# Tuning a minibinder against a bacterial methyltransferase

The target is bacterial 3-demethylubiquinone-9 3-O-methyltransferase, possibly a single domain of it. Its site is a mostly helical patch of aromatic and aliphatic side chains mixed with charged ones.

Target sequence: MRQRVFSWRGGRRERPIGPGRGRACLQPSRRDRLARRGGRGADPRRAGRRRESGGPVSDTLPRVEGLAEHAKYERLVEHSPDVWWAATGPFVGLHQLNTARVDYFRGVFGGFRGKRALDVGCGGGILAEALAREGAIVTGLDPSEKSLAVARRHAAEGGLRIDYRVGAAEQLATWDMQPPFDLVFAVDVLEHVDDLGRTLEGIAVTLRPGGGLGFLTHNRTPAAFLQLIWREEYVEHTMPEGFHEFRRFLSPKELRAALDAEGLAVQEMKGMVRADESGRRALADDLSVTYLGWARKR

Starting binder, 77 residues: DTEEDDEIFKKLMKLAEKFKDNNKDDDDDDDDDNEKIVKKIKFLMKKLPKKYQKAFLEFIEDYFDDDNEDDIEFLRQ

Here is the predicted structure of the unmutated complex.
Amino acid sequence: MRQRVFSWRGGRRERPIGPGRGRACLQPSRRDRLARRGGRGADPRRAGRRRESGGPVSDTLPRVEGLAEHAKYERLVEHSPDVWWAATGPFVGLHQLNTARVDYFRGVFGGFRGKRALDVGCGGGILAEALAREGAIVTGLDPSEKSLAVARRHAAEGGLRIDYRVGAAEQLATWDMQPPFDLVFAVDVLEHVDDLGRTLEGIAVTLRPGGGLGFLTHNRTPAAFLQLIWREEYVEHTMPEGFHEFRRFLSPKELRAALDAEGLAVQEMKGMVRADESGRRALADDLSVTYLGWARKR
Amino acid sequence: DTEEDDEIFKKLMKLAEKFKDNNKDDDDDDDDDNEKIVKKIKFLMKKLPKKYQKAFLEFIEDYFDDDNEDDIEFLRQ
């Protein structure tokens, strides 16, 4: 295997080890719990350290630079236990994005009802729950135990049954998932894996022949750096500094080649852009920042 | 000034893109233009706070080709 679009070069020392431990405790909004707890105990920091309103957004978000990719998500959940589903915070944009990407995938796959779907890198369950609400039989895979604890609780509160499993995307090929999936989704995950080639190999093995992969990731362009890293992390502070690493972004050409090498034929790619200042997302022909698409397993 | 820094960053991104587009040609005439572009990049980058200079250099190290290591090193200085 040549080191090309599949290898993570340089700086990639932290290999995620699937957390492999039990469920974190369930929680409602952390802010509400802290406000109502009353039992501050003998914590010497409580008088001077509790939940003061912060300064600029970057002062309230943890630094994540240099962490393994899954650890960035763990740090965010530790800092803000409701981060995945909160009405404000760094993942609000993912909820806005989810509406548009679900609409796209529903169209290209002819709906989800009765289909076995795997959500690779499912995080707090944003896509997985949308698929399940539309009748898919969903399995979610994520290396962050803390994110999955949130995902399991939120799904249970919504009356959804989703099979959430802890594990790294690179280990997917070693799982005995029978029967194979009709659909696999890899959204906001491919730029975070340690070994893209092994991840795509596992996706291909997991899909049935003729099955569909839906994907979404970020292009490696100056426009993507400006919008997703510079503005969000350094100017607006809506994301932690160090959350995205530009070297991990994937050009459409690189992704198409990597998918084709695993027998996944790209059928379409579209850009995903901000439609207005409200944060609403729309499809476009411009792939320079965020793009999505689908591939069919031969 | 945050707005001034943002405008400088936008100009830097356009210059970096132009530099890379010129390198796609095998036309040696681009070497002189690219030297001017790299000098302009350094001039604008140095107007930014050091934190932002580091962010831009990390972008350049990943965006430019391996054949441009001399230009990258010039920018690091």
């Amino acid at each position: 295997m040549r080191q090309r679009v599949f290898s993570w070069r340089g700086g990639r020392r932290e290999r995620p080890i699937g957390p492999g431990r039990g469920r974190a405790c369930l929680q409602p909004s952390r802010r509400d719990r802290l406000a109502r707890r009353g039992g501050r105990g003998a914590d010497p920091r409580r008088a001077g350290r509790r939940r003061e309103s912060g300064g600029p957004v970057s002062d309230t978000l943890p630094r994540v630079e240099g962490l393994a990719e899954h650890a960035k998500y763990e740090r965010l959940v530790e800092h803000s236990p409701d981060v995945w589903w909160a009405a404000t915070g760094p993942f609000v944009g993912l909820h806005q994005l989810n509406t548009a990407r679900v609409d796209y995938f529903r169209g290209v796959f002819g709906g989800f009802r009765g289909k076995r779907a795997l959500d690779v890198g499912c995080g707090g369950g944003i896509l997985a729950e949308a698929l399940a609400r539309e009748g898919a039989i969903v399995t979610g895979l994520d290396p962050s135990e803390k994110s999955l604890a949130v995902a399991r609780r939120h799904a249970a509160e919504g009356g959804l049954r989703i099979d959430y499993r802890v594990g790294a995307a690179e280990q997917l090929a070693t799982w005995d998932m029978q029967p194979p999936f009709d659909l696999v989704f890899a959204v906001d995950v491919l730029e975070h894996v340690d070994d893209l080639g092994r991840t795509l190999e596992g996706i291909a093995v997991t899909l049935r022949p003729g099955g569909g992969l839906g994907f979404l990731t970020h292009n490696r362009t100056p426009a993507a750096f400006l919008q997703l890293i510079w503005r969000e992390e350094y100017v607006e502070h809506t994301m932690p500094e160090g959350f995205h690493e530009f070297r991990r972004f994937l050009s459409p050409k690189e992704l198409r080649a990597a998918l084709d090498a695993e027998g996944l034929a790209v059928q379409e790619m579209k850009g995903m852009v901000r439609a207005d200042e409200s944060g609403r997302r729309a499809l476009a022909d411009d792939l320079s920042v965020t793009y999505l698409g689908w591939a069919r397993k031969r | 000034d945050t707005e001034e820094d943002d405008e400088i960053f936008k100009k830097l991104m356009k210059l970096a893109e132009k530099f890379k587009d010129n390198n796609k040609d095998d036309d040696d005439d681009d070497d002189d233009d690219n030297e001017k572009i790299v000098k302009k990049i350094k001039f604008l980058m140095k107007k930014l706070p050091k934190k932002y200079q580091k962010a831009f250099l990390e972008f350049i190290e990943d965006y430019f080709d391996d054949d441009n290591e001399d230009d990258i090193e010039f920018l690091r200085q």

Binder helix 1 initially lies against target P222, F225, L226, W230, R231 and V235, while helix 3 shares some of these and also meets Y234, F246 and R247. Every structure and binding verdict here comes from computation, with nothing measured.

All swaps are in the binder, and each trial is compared with the baseline, the best design so far.

## Trial 1

Problem: What do E58Y and D62H, both in helix 3, do to the starting design?

Solution: Predicted binding is greatly improved. Binder E58 sits near the like-charged target E65, whereas Y58, in a shifted pose, rests on target F246 and hydrogen-bonds to its backbone. H62 keeps the aspartate's contacts with target F246 and R247. Less repulsion and added packing plausibly help, though neither swap is tested alone. Both enter the baseline.

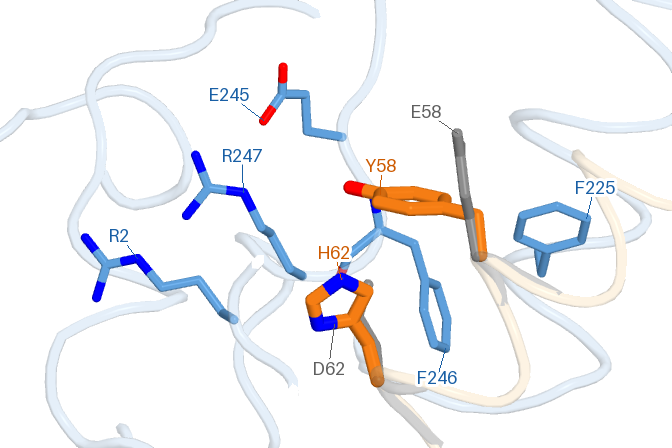
E58Y and D62H near target E245, F246 and R247, with the old binder laid onto the new pose, old side chains gray, new ones orange and target residues blue. The close-ups each come from a single predicted structure, whose polar contacts are dashed; the text counts only contacts that most of the models share.

## Trial 2

Problem: How does the design fare with K10L in helix 1 and D66Q in a loop?

Solution: The pair is predicted to be severely damaging. Binder K10 lies near the like-charged target R231, and D66 has no steady partner. Removing that repulsion looks sensible, yet the variant cannot be placed reliably, which the old contacts do not explain. The baseline stands.

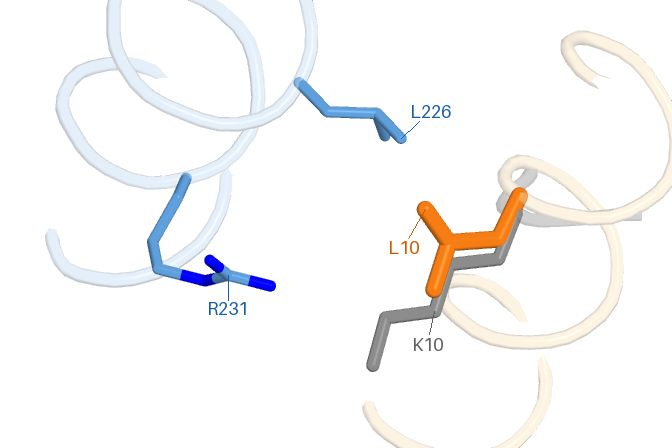
K10L, laid onto the earlier pose, beside target L226 and R231.

## Trial 3

Problem: What follows from F9V in helix 1 and F56V in helix 3?

Solution: Predicted binding is improved. Binder F9 touches target F225 and W230, while V9 reaches only W230. Position 56 has no lasting target contact either way. The pose shifts, and binder Y58 stops packing against target F246. Smaller side chains may let the helices settle better, but the contacts do not account for the gain. Both swaps are kept.

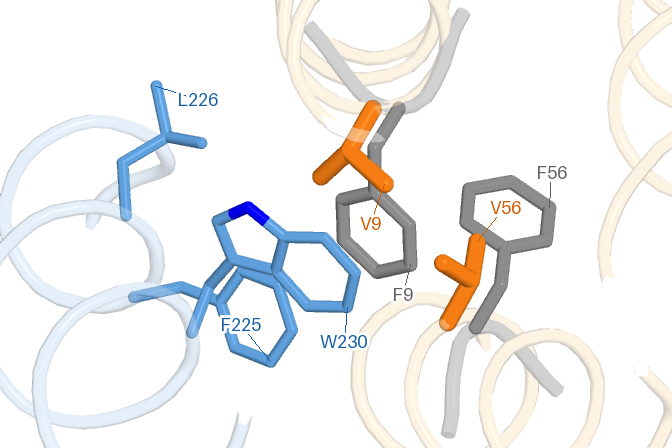
F9V and F56V with target F225, L226 and W230.

## Trial 4

Problem: What happens with D6F in helix 1 and E61Q in helix 3?

Solution: Predicted binding is sharply reduced, and no dependable pose emerges. Binder D6 hydrogen-bonds to target W230, while E61 has no regular partner. A phenylalanine side chain cannot make that bond, which may contribute to the loss. Neither swap is kept.

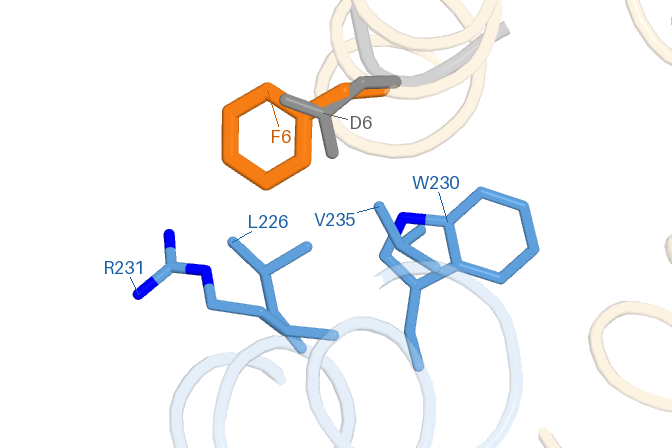
D6F among target L226, W230, R231 and V235.

## Trial 5

Problem: How do M13E in helix 1 and Y58R in helix 3 compare with the baseline?

Solution: They are predicted to be highly damaging. Binder M13 nestles among target P222, F225 and L226, and Y58 now hydrogen-bonds to target E245 and leans on R247. The variant has no convincing placement, perhaps because it puts one charge on a nonpolar patch and another beside a like charge. The baseline stays.

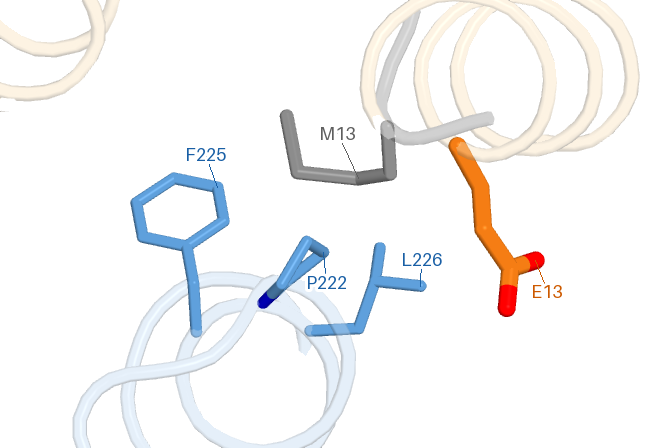
M13E, laid onto the earlier pose, with target P222, F225 and L226.

## Trial 6

Problem: What is the effect of A55D in helix 3 with D66L in a loop?

Solution: Predicted binding is greatly reduced, leaving the pose uncertain. Binder A55 touches target Y234, while D66 holds no steady contact. Aspartate probably pays heavily for shedding water against an aromatic surface, although the loop swap may also matter. Both are dropped.

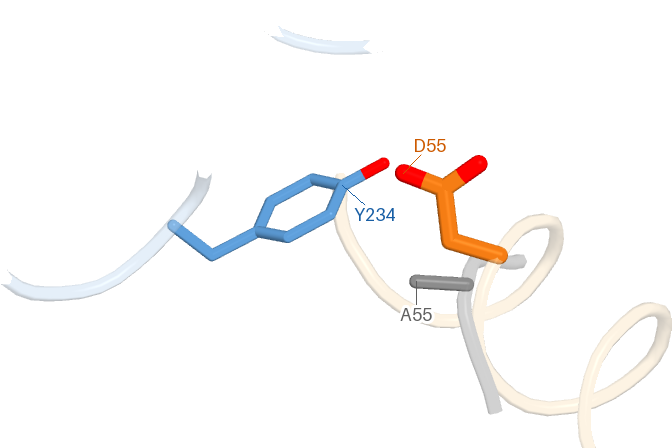
A55D, laid onto the earlier pose, next to target Y234.

## Trial 7

Problem: What about T2M in helix 1 and A55L in helix 3?

Solution: This pair is predicted to be advantageous. Binder T2 has no stable contact in the baseline, but M2 reaches target W230 and V235. L55 keeps alanine's contact with target Y234 and adds F225 and W230. As the pose adjusts, binder D5 also meets W230. The longer nonpolar side chains seem to cover this aromatic patch more fully, and both join the baseline.

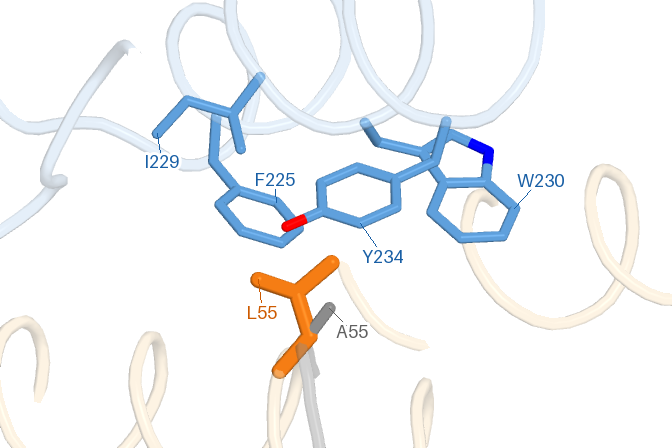
A55L with target F225, I229, W230 and Y234.

## Trial 8

Problem: How does the design respond to Y52F in helix 3 and I72E in helix 4?

Solution: Predicted binding is reduced. Binder Y52 touches target W230, and F52 adds Y234, but the pose moves and binder D5 loses W230. Position 72 has no steady target contact before or after. Either the missing hydroxyl or the new charge could be responsible, and neither swap is retained.

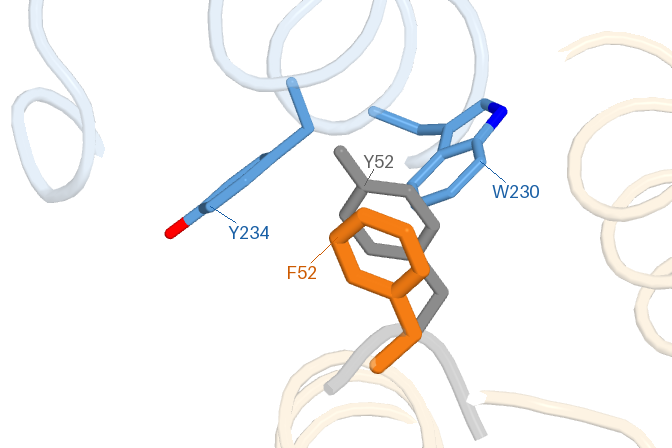
Y52F beside target W230 and Y234.

## Trial 9

Problem: What comes of Y58P and I60L, both in helix 3?

Solution: They are predicted to be strongly damaging. P58 still touches target R247, as Y58 does, and position 60 remains without a partner. In the shifted pose, binder E61 forms a salt bridge with target R247 and binder H62 meets R220. However, binder M2, D6 and K10 lose their links to target V235, R231 and L226, respectively. Proline lacks the backbone hydrogen that helices bond through, so it may distort helix 3. The baseline holds.

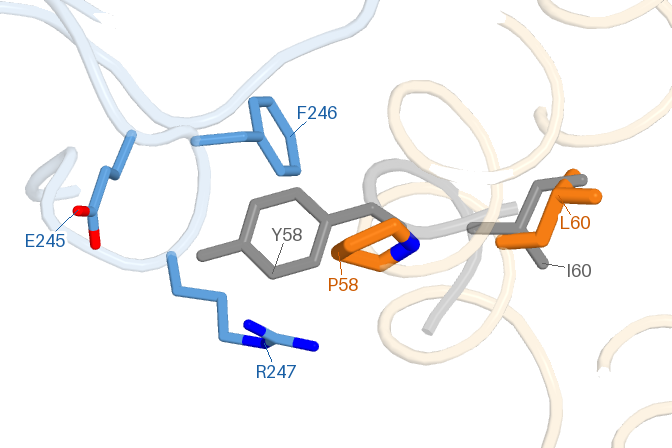
Y58P and I60L with target E245, F246 and R247.

## Trial 10

Problem: What if Y52F is paired with D29E in helix 2?

Solution: Predicted binding is again reduced. F52 adds target Y234 to its W230 contact, and position 29 engages nothing steadily. The pose shifts, bringing binder K51 near the like-charged target R63 and taking binder K10 off target L226. The repeated loss suggests that tyrosine's hydroxyl is useful, without isolating it. Both swaps are discarded.

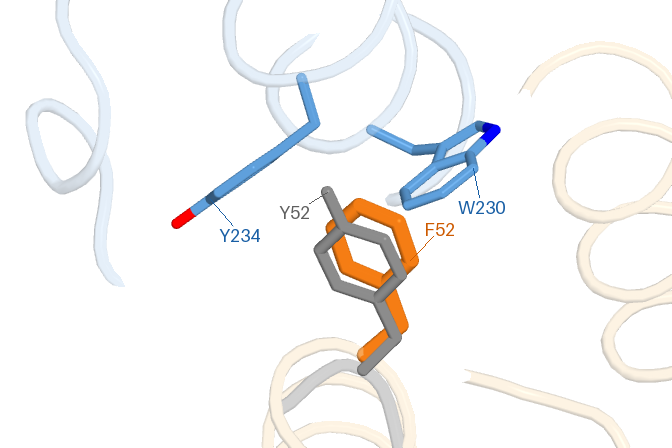
Y52F with target W230 and Y234, the old binder laid onto the new pose.

## Trial 11

Problem: How do Y52F and Y58P behave together in helix 3?

Solution: Predicted binding is greatly reduced. F52 again adds target Y234, and P58 keeps R247. The E61 salt bridge and H62 contact from trial 9 reappear, but binder H62 loses target R247 and binder Y63 loses target F246. Both proline variants suffer large losses, consistent with a strained helix. The baseline is retained.

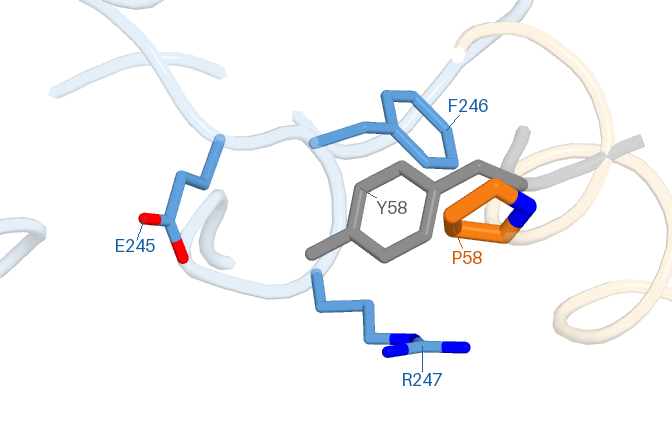
Y58P near target E245, F246 and R247.

## Trial 12

Problem: What results from F59V in helix 3 and D65P in a loop?

Solution: The combination is predicted to be damaging. Binder F59 spans target P222, F225 and F246, whereas V59 misses P222. Position 65 has no consistent contact. The binder shifts, bringing its A16 to target P222 and its H62 and Y63 to target R220, while its D5 leaves W230 and H62 leaves R247. Valine may be too small here. Neither swap goes forward.

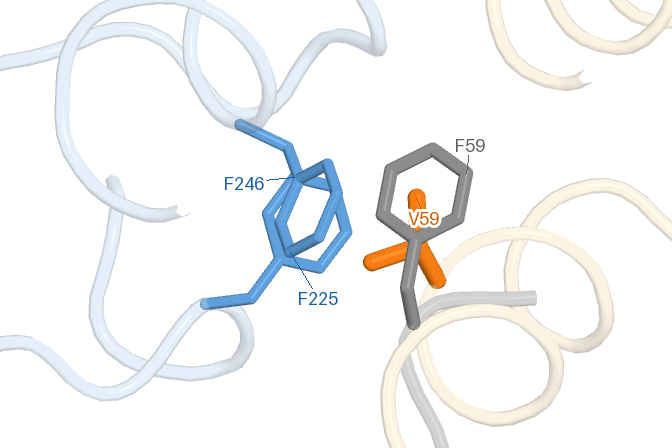
F59V with target F225 and F246, the old binder laid onto the new pose.

## Trial 13

Problem: Where do K24D in helix 1 and E61Q in helix 3 leave the design?

Solution: Predicted binding is reduced, so the baseline stays. The pose moves, but neither position holds a steady target contact before or after, so direct contacts offer no explanation.

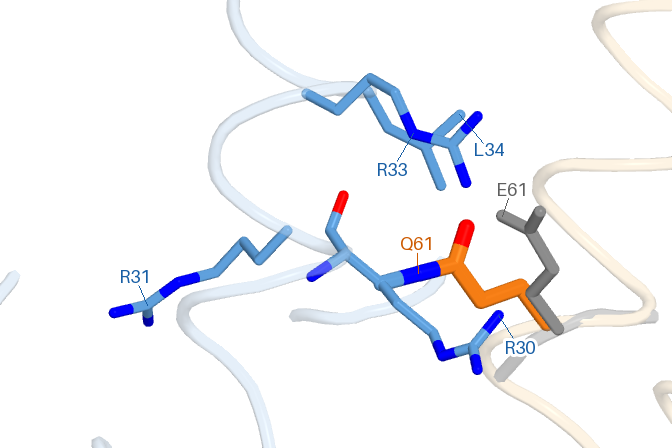
E61Q with target R30, R31, R33 and L34, the old binder laid onto the new pose.

## Trial 14

Problem: What does E61Q do alongside D29E in helix 2?

Solution: This pair is also predicted to be damaging and is set aside. Again the pose shifts without lasting contacts at either position. Every trial containing E61Q loses ground, hinting that the charge matters indirectly, but a second swap always accompanies it.

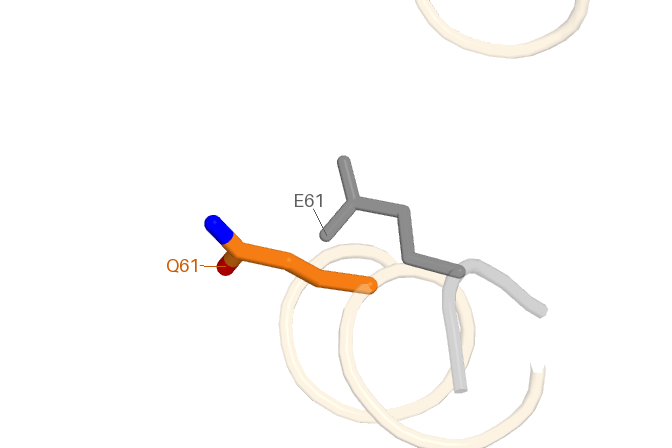
E61Q, with no target residue close enough to draw.

## Trial 15

Problem: What is the outcome of E17W in helix 1 and K51F in helix 3?

Solution: Predicted binding is sharply reduced. Binder E17 only grazes target P222, and K51 has no steady partner. The variant finds no trustworthy pose, and such sparse contacts do not reveal why. Both swaps are dropped.

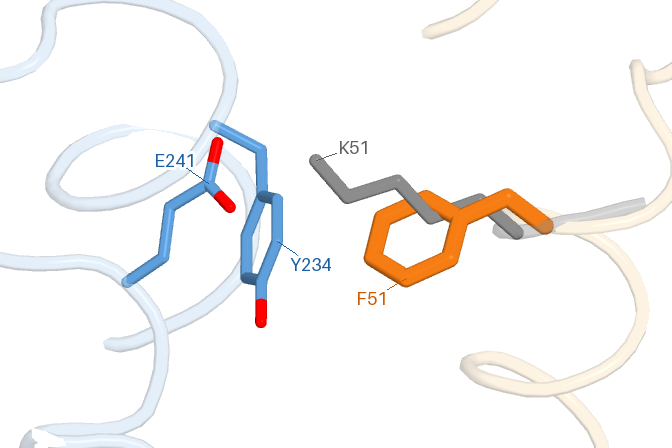
K51F, laid onto the earlier pose, near target Y234 and E241.

## Trial 16

Problem: How do M2Y in helix 1 and F59Y in helix 3 fare?

Solution: They are predicted to be severely damaging, with no reliable pose. Binder M2 lies on target W230 and V235, and F59 sits among target P222, F225 and F246. A hydroxyl may fit poorly in that nonpolar cluster, or a rigid ring may be awkward at position 2. The baseline stands.

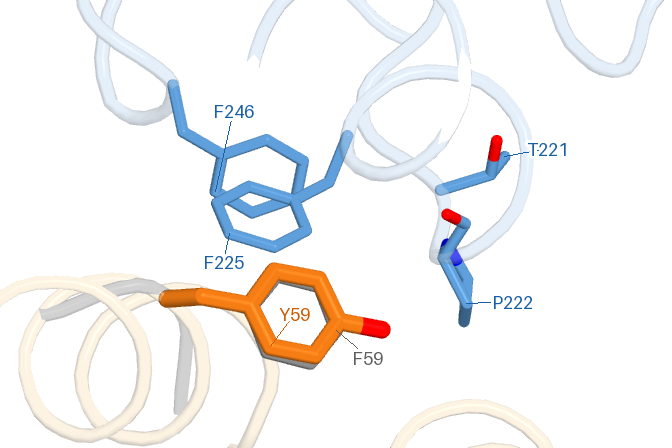
F59Y, laid onto the earlier pose, among target T221, P222, F225 and F246.

## What this target wants

The best design comes from trial 7 and carries T2M, F9V, A55L, F56V, E58Y and D62H. Its predicted binding is greatly improved over the start, and its interface is modelled with confidence.

Final sequence: DMEEDDEIVKKLMKLAEKFKDNNKDDDDDDDDDNEKIVKKIKFLMKKLPKKYQKLVLYFIEHYFDDDNEDDIEFLRQ

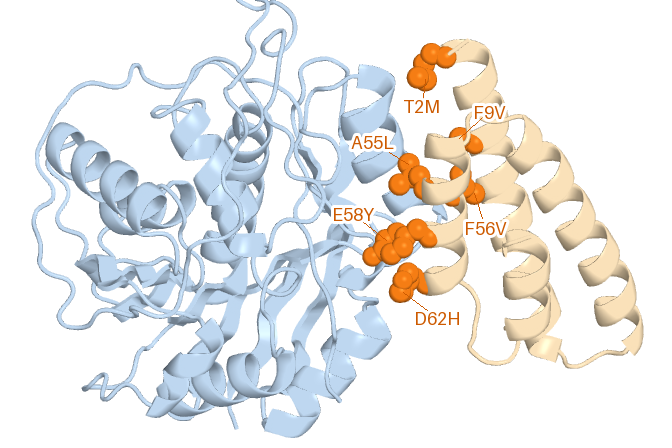
The whole final complex, with the target pale blue, the binder pale orange and side chains that differ from the start as orange spheres.

The predictions favor a nonpolar face built from binder helices 1 and 3. Binder M2, V9, Y52 and L55 gather around target W230, with L55 also reaching F225 and Y234. Binder M13 and F59 cover target P222 and F225, and the rings of binder Y58, H62 and Y63 lie along target F246 and R247. Charged residues take part too: binder D6 hydrogen-bonds to target W230 and forms a salt bridge with R231, while binder D5 and K10 rest against target W230 and L226, respectively.

Because swaps come in pairs, individual preferences remain inferences. The predictions favor medium-sized nonpolar side chains at binder positions 2, 13 and 55, aspartate at 6, lysine at 10, tyrosine at 52 and 58, phenylalanine at 59 and glutamate at 61. They disfavor acids at 13 or 55, proline at 58, and aromatic rings added together at 17 and 51.